Client: The target is the C-terminal domain of the sporulation initiation factor Spo0A, from bacteria. Its sequence is: MRKIREQIYQDLRKLGLADSYYGEKFLYLALEIIQEEPTRLCCISKQIYPEIAKQYDTNIVCVERNLRTFISKLWETGHYEYFEKLAGKTLNKKPSNGEFLDIMSMYLENVDE
The starting binder, a 69-residue minibinder, is: ETLLEQLEKAFERLKEAAKNSPRAREVYEKYKSIVEDLKDEDADEDKRSVRRSIRRIIEEVFEVLKALQ

Predicted starting complex, target first:
Amino acid sequence: MRKIREQIYQDLRKLGLADSYYGEKFLYLALEIIQEEPTRLCCISKQIYPEIAKQYDTNIVCVERNLRTFISKLWETGHYEYFEKLAGKTLNKKPSNGEFLDIMSMYLENVDE
Amino acid sequence: ETLLEQLEKAFERLKEAAKNSPRAREVYEKYKSIVEDLKDEDADEDKRSVRRSIRRIIEEVFEVLKALQ
Repeated sequence: MRKIREQIYQDLRKLGLADSYYGEKFLYLALEIIQEEPTRLCCISKQIYPEIAKQYDTNIVCVERNLRTFISKLWETGHYEYFEKLAGKTLNKKPSNGEFLDIMSMYLENVDE
Repeated sequence: ETLLEQLEKAFERLKEAAKNSPRAREVYEKYKSIVEDLKDEDADEDKRSVRRSIRRIIEEVFEVLKALQ
């Protein structure tokens, strides 16, 4: 995961996103949790958000909101080629938190370089 | 029959096997909370992540049950 996380970080910096969104930190932790147990993707509000909330001394509403805000910002910057790279197909609308986590986790499973 | 119904049936067999098999108990404890959450949330099987998760659990449960035969 470390090598792949560094690649995602570099991708986001090349896209011009500020390194100041709590949602980005929550994204990385969510991806670590999923790598350890992928079946948690079925129920992110009960299986993923509580662990993030505990680690950052916050609540599941805050975790959800910060992830959603970060994904929205990334989508609004118009970097559709990046989303196609991650998903392997064109996305016609902004993905939900769960959809984005699923897309990114599958991308990371298949990247073996 | 839905994937969730298949999971519930498989998980009940695993729960019974867990009484006498440390391996079955290990897998049961690993997935117990996830299966409970799937049932409580009325999980949407139209979502790819939900279907993938259920299939992964069913496969591991059946591997354990097969090994006990």
Which part of the target does it face?

Consultant: Mostly a helical surface running from P38 to Q47 on the target, plus a second patch around G98, E99, D102, I103 and M106. The binder meets it with its helices 2 and 3. The site is mixed: E37, E99 and D102 are acidic, K46 is basic, and T39, L41, C42 and C43 offer smaller or less polar surface. Both the structures and the rankings here are computer predictions; no binding has been measured.

Client: Start with S49Y, on helix 3 of the binder. The serine touches L41 and D102 of the target. What does tyrosine do?

Consultant: S49Y is predicted to be helpful, and the mutant becomes the template. Y49 keeps L41 and D102 and adds G98 and E99. Elsewhere, binder K47 gains a salt bridge with E99 and S33 a hydrogen bond to Q47, while E41 and R48 lose salt bridges with K46 and D102. A likely reason for the gain is that the larger aromatic ring covers more of the target than serine can.

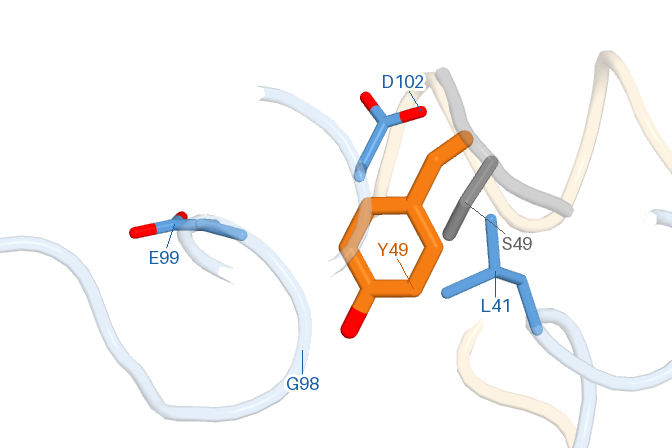
Close-up of S49Y on the binder, old side chain gray and new one orange, with target residues L41, G98, E99 and D102 in blue. Here and below, any dashes link polar atoms that lie close in one sampled model; the text counts only contacts that most of the models share.

Client: Next is D37M, on helix 2. In the template, D37 lies against K46 of the target and hydrogen-bonds to Q47. How does methionine fare?

Consultant: The mutant ranks far worse, so the template stays. The model finds no placement it trusts, which leaves no new contacts to read. Methionine is uncharged and nonpolar, so it probably cannot replace what aspartate offers K46 and Q47.

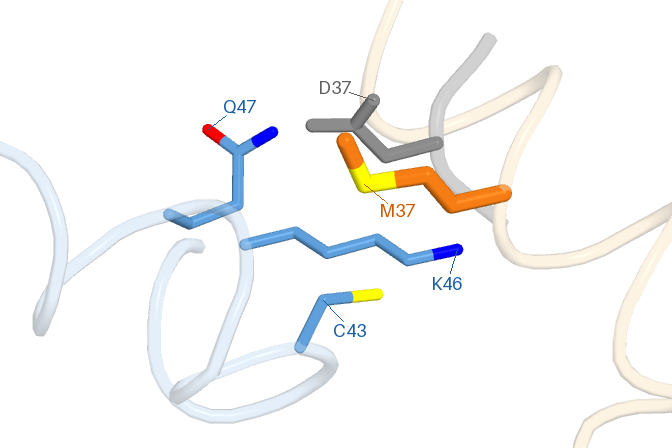
Close-up of D37M on the binder, with target residues C43, K46 and Q47.

Client: What about D37S at that same position, combined with I58M on helix 3?

Consultant: This mutant ranks better and becomes the template. S37 keeps both the hydrogen bond to Q47 and the contact with K46, and also touches C43. Residue 58 has no steady contact with the target before or after. Serine is small and polar, which plausibly suits this spot, but the two mutations are tested together, so neither can claim the gain.

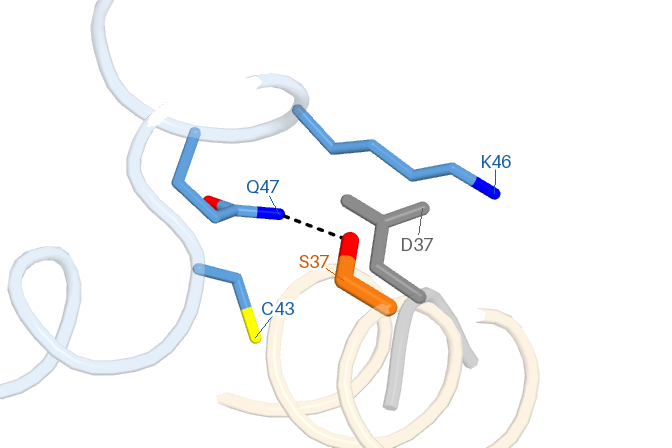
Close-up of D37S on the binder, with target residues C43, K46 and Q47.

Client: Now K30R with E41L, both on helix 2. K30 pairs with E37 of the target, and E41 rests on C43 and K46. What happens?

Consultant: The pair is predicted to be harmful, and the template is kept. R30 holds the salt bridge with E37, as expected when one basic residue replaces another. L41, however, loses C43 and K46 and only grazes C42. Losing an acidic residue beside a lysine may be part of the cost, though the pair is not separated here.

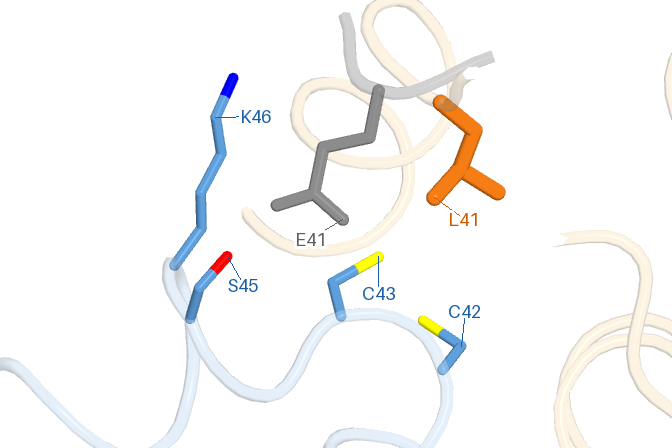
Close-up of E41L on the binder, with target residues C42, C43, S45 and K46.

Client: E63A is on helix 3, where the glutamate has no steady contact with the target. Does it matter?

Consultant: It is predicted to be harmless: the mutant ranks about level with the template, which stays. A63 makes no steady contact either. Binder I34 picks up a contact with R40, without a visible benefit in the ranking.

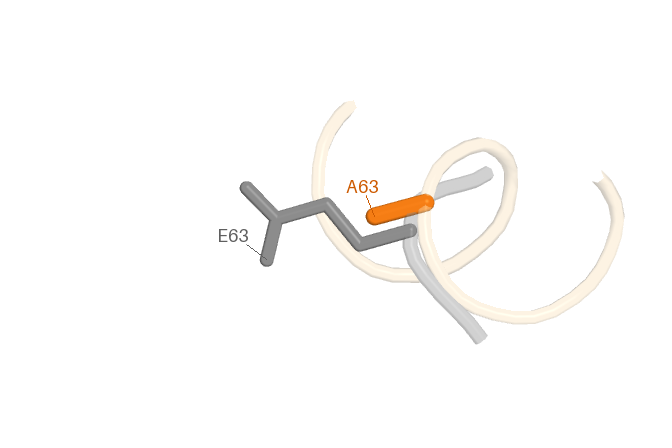
Close-up of E63A on the binder, with no target residue near enough to be drawn.

Client: Then K32A and L38M together, on helix 2. K32 has no steady target contact, while L38 sits on C42 and C43. What is the prediction?

Consultant: The mutant ranks better and is the new template. M38 covers the same two cysteines as leucine did, and A32 stays clear of the target. Y31 loses its contact with T39, and S53 loses one with C42. The contacts therefore don't explain the gain; they show only that another nonpolar side chain fits at 38.

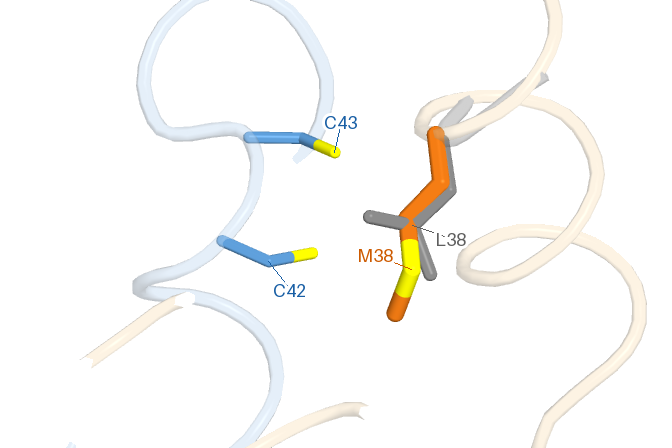
Close-up of L38M on the binder, with target residues C42 and C43.

Client: A larger set: M38E and E41L on helix 2, R48L and V50M on helix 3. In the template these touch C42 and C43, K46, D102, and C42 respectively. The outcome?

Consultant: The mutant ranks far worse, and the template stands. No reliable pose emerges. The set removes the charges that face K46 and D102 and puts an acid where a nonpolar side chain met the cysteines. Any of these could hurt, and the result cannot say which does.

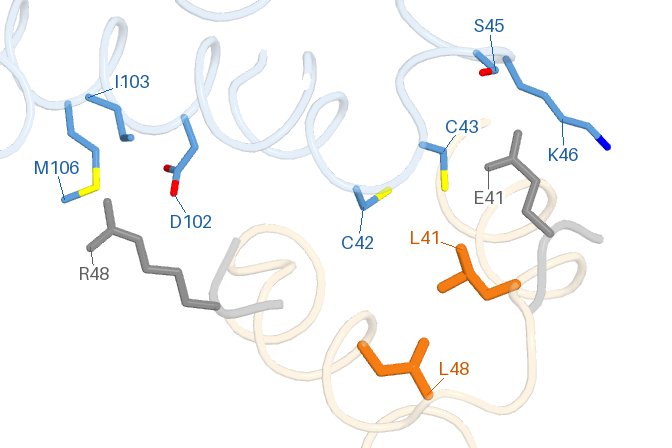
E41L and R48L on the binder, laid onto the earlier design's pose, with target residues C42, C43, S45, K46, D102, I103 and M106.

Client: Y31V and S37K, both on helix 2? Y31 makes only light contact with E37 and T39, while S37 touches C43 and K46 and hydrogen-bonds to Q47.

Consultant: Together they are predicted to be strongly harmful, so the template is unchanged. The modelled interface is not dependable enough to give new contacts. One plausible problem is that K37 brings a positive charge towards K46, which is also positive, but Y31V may contribute.

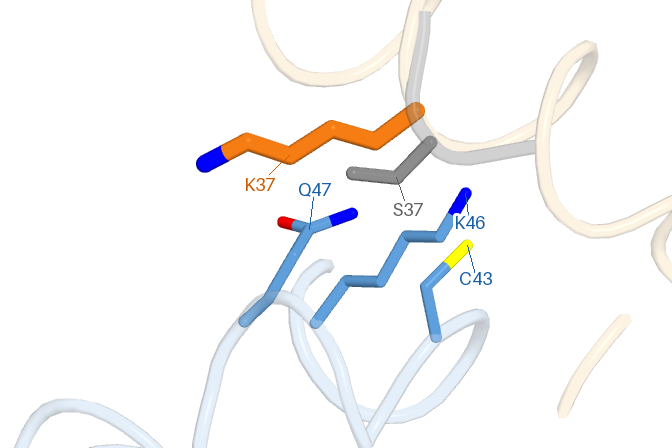
Close-up of S37K on the binder, with target residues C43, K46 and Q47.

Client: On helix 3, Y49T and R52L. Y49 covers L41, G98, E99 and D102, and R52 forms a salt bridge with D102. What follows?

Consultant: This mutant ranks far worse, and the template remains. Here the contacts can be read. T49 keeps L41 and D102, with a side-chain hydrogen bond to the backbone of L41, but loses G98 and E99. L52 has no steady contact, so its salt bridge is gone. K47 also loses its salt bridge with E99. Less aromatic surface and fewer charge pairs probably both count, in proportions nobody can assign.

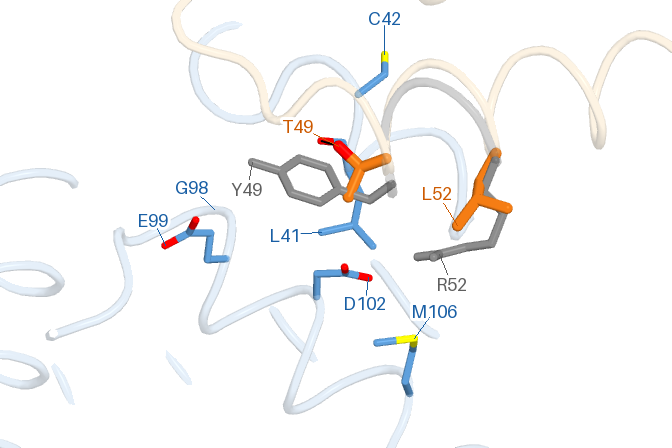
Close-up of Y49T and R52L on the binder, with target residues L41, C42, G98, E99, D102 and M106.

Client: And S37Y, E41W, R48Y and I57H as one mutant? I57, on helix 3, rests on T39; the other three keep the contacts already described.

Consultant: It ranks far worse, leaving the template in place. Again the model offers no trustworthy pose. Three bulky aromatics replace a small polar residue and two charged ones, so lost charge pairing with K46 and D102 is a reasonable suspicion. The four mutations cannot be told apart.

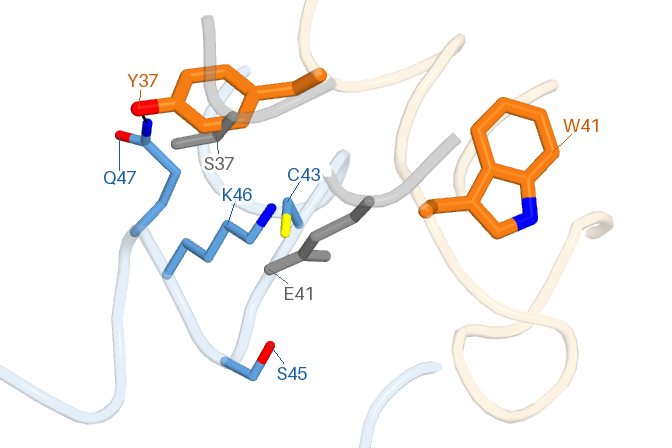
Close-up of S37Y and E41W on the binder, with target residues C43, S45, K46 and Q47.

Client: D40E, on helix 2, where D40 forms a salt bridge with K46?

Consultant: Harmless, by prediction: the ranking is about the same and the template stays. E40 keeps the salt bridge and also lies against K46. Both residues are acidic, which likely explains why the swap is tolerated.

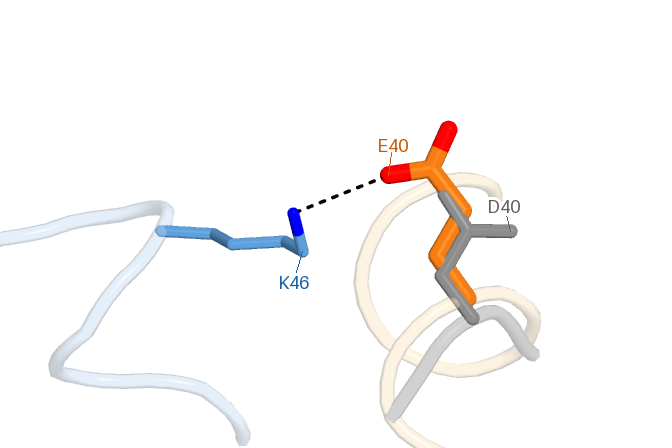
Close-up of D40E on the binder, with target residue K46.

Client: What of E5Q on helix 1 with A43V in a loop? E5 has no steady target contact, and A43 only brushes C42.

Consultant: No real change is predicted, and the template is retained. Q5 stays away from the target, and V43 makes only faint contact with C42 and C43. Neither position seems to carry much of the interface.

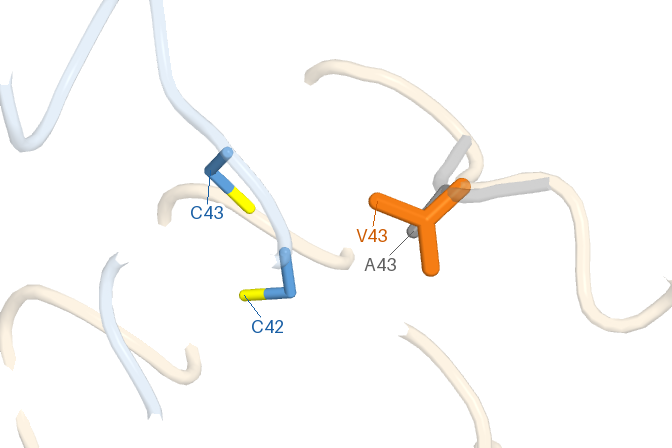
Close-up of A43V on the binder, with target residues C42 and C43.

Client: M38Y on helix 2, together with K47E in a loop? M38 covers C42 and C43, and K47 pairs with E99.

Consultant: The combination ranks far worse, so the template holds. No confident interface remains to inspect. K47E would set an acid near the acidic E99, a probable source of repulsion. M38Y could be at fault too.

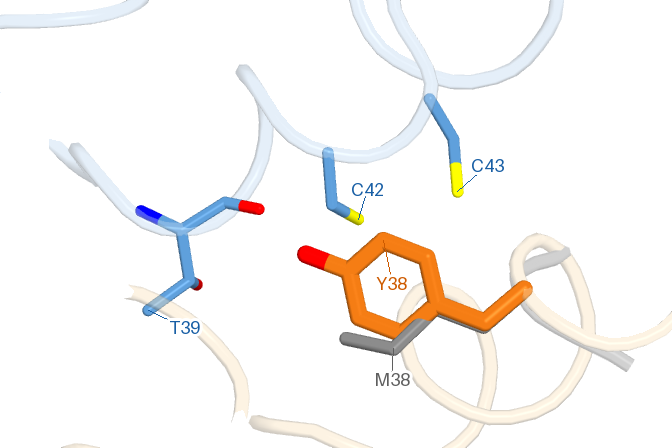
M38Y on the binder, laid onto the earlier design's pose, with target residues T39, C42 and C43.

Client: K30E and D40Y, both on helix 2? K30 lies lightly against E37, and D40 pairs with K46.

Consultant: Predicted to be very harmful; the template does not change. The pose cannot be trusted. E30 would place like charges near each other at E37, and Y40 gives up the acid that pairs with K46, so charge is the likely theme, though the shares are unknown.

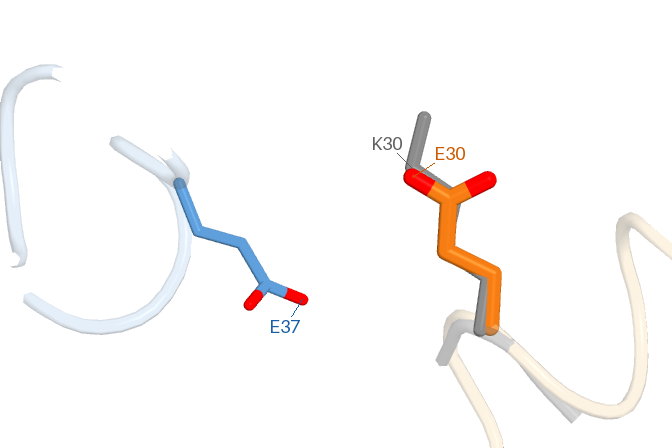
Close-up of K30E on the binder, with target residue E37.

Client: Now K30R and E41L again, this time with D42Q in a loop and E60D on helix 3. Neither D42 nor E60 has a steady target contact. How does this mutant rank?

Consultant: It ranks better than the template and replaces it. R30 forms a salt bridge with E37, and L41 now rests on C43 and K46, contacts it lacked in the earlier pairing. Y31 regains T39, and I34 reaches E37. The background differs and two mutations are added, so the reversal cannot be pinned on any one change.

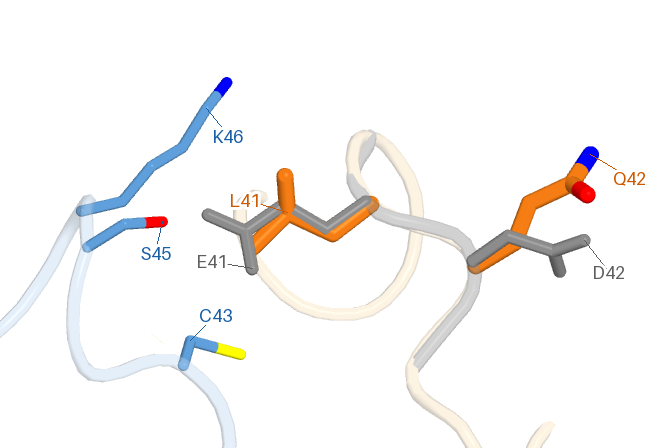
Close-up of E41L and D42Q on the binder, with target residues C43, S45 and K46.

Client: And E26A with D40E, both on helix 2? E26 touches nothing steadily on the target.

Consultant: About the same, so harmless, and the template stays. E40 again keeps the salt bridge with K46, which fits one acid standing in for another. R52 loses its contact with M106, with no clear effect on the ranking.

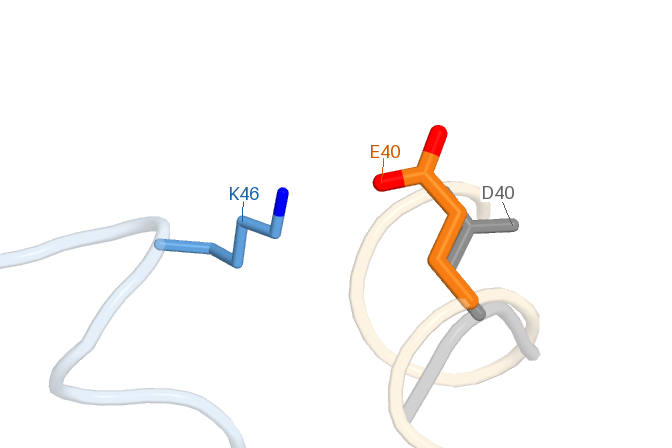
Close-up of D40E on the binder, with target residue K46.

Client: Which design ends up best?

Consultant: The mutant with K30R, E41L, D42Q and E60D, which also carries S49Y, D37S, I58M, K32A and L38M. It is predicted to rank far better than the start. Its sequence is: ETLLEQLEKAFERLKEAAKNSPRAREVYERYASIVESMKDLQADEDKRYVRRSIRRIMEDVFEVLKALQ

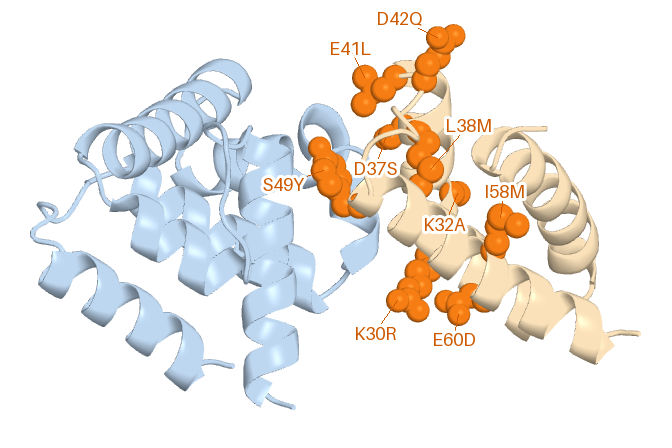
The whole final complex, target pale blue and binder pale orange, with the side chains that differ from the start as orange spheres.

Client: So what does this target want from a binder?

Consultant: The predictions favor matching its charges. Keep a basic residue at binder positions 30, facing E37, and 47, facing E99; keep arginines at 48 and 52 for D102; and keep an acid at 40 for K46, where aspartate and glutamate do equally well. Position 49 favors a broad aromatic, tyrosine, over L41, G98, E99 and D102. Position 37 favors something small and polar such as serine, near K46 and Q47; methionine alone is strongly disfavored there, and lysine and tyrosine appear only in failed combinations. Position 38 suits leucine or methionine against C42 and C43. Position 41 is less settled, since leucine ranks worse in one setting and better in another.

Avoid reversing charges at 30 or 47, or removing them at 48 or 52. Those warnings come from combined mutations, so they are sensible cautions rather than isolated effects. Positions away from the target, such as 63, look more forgiving.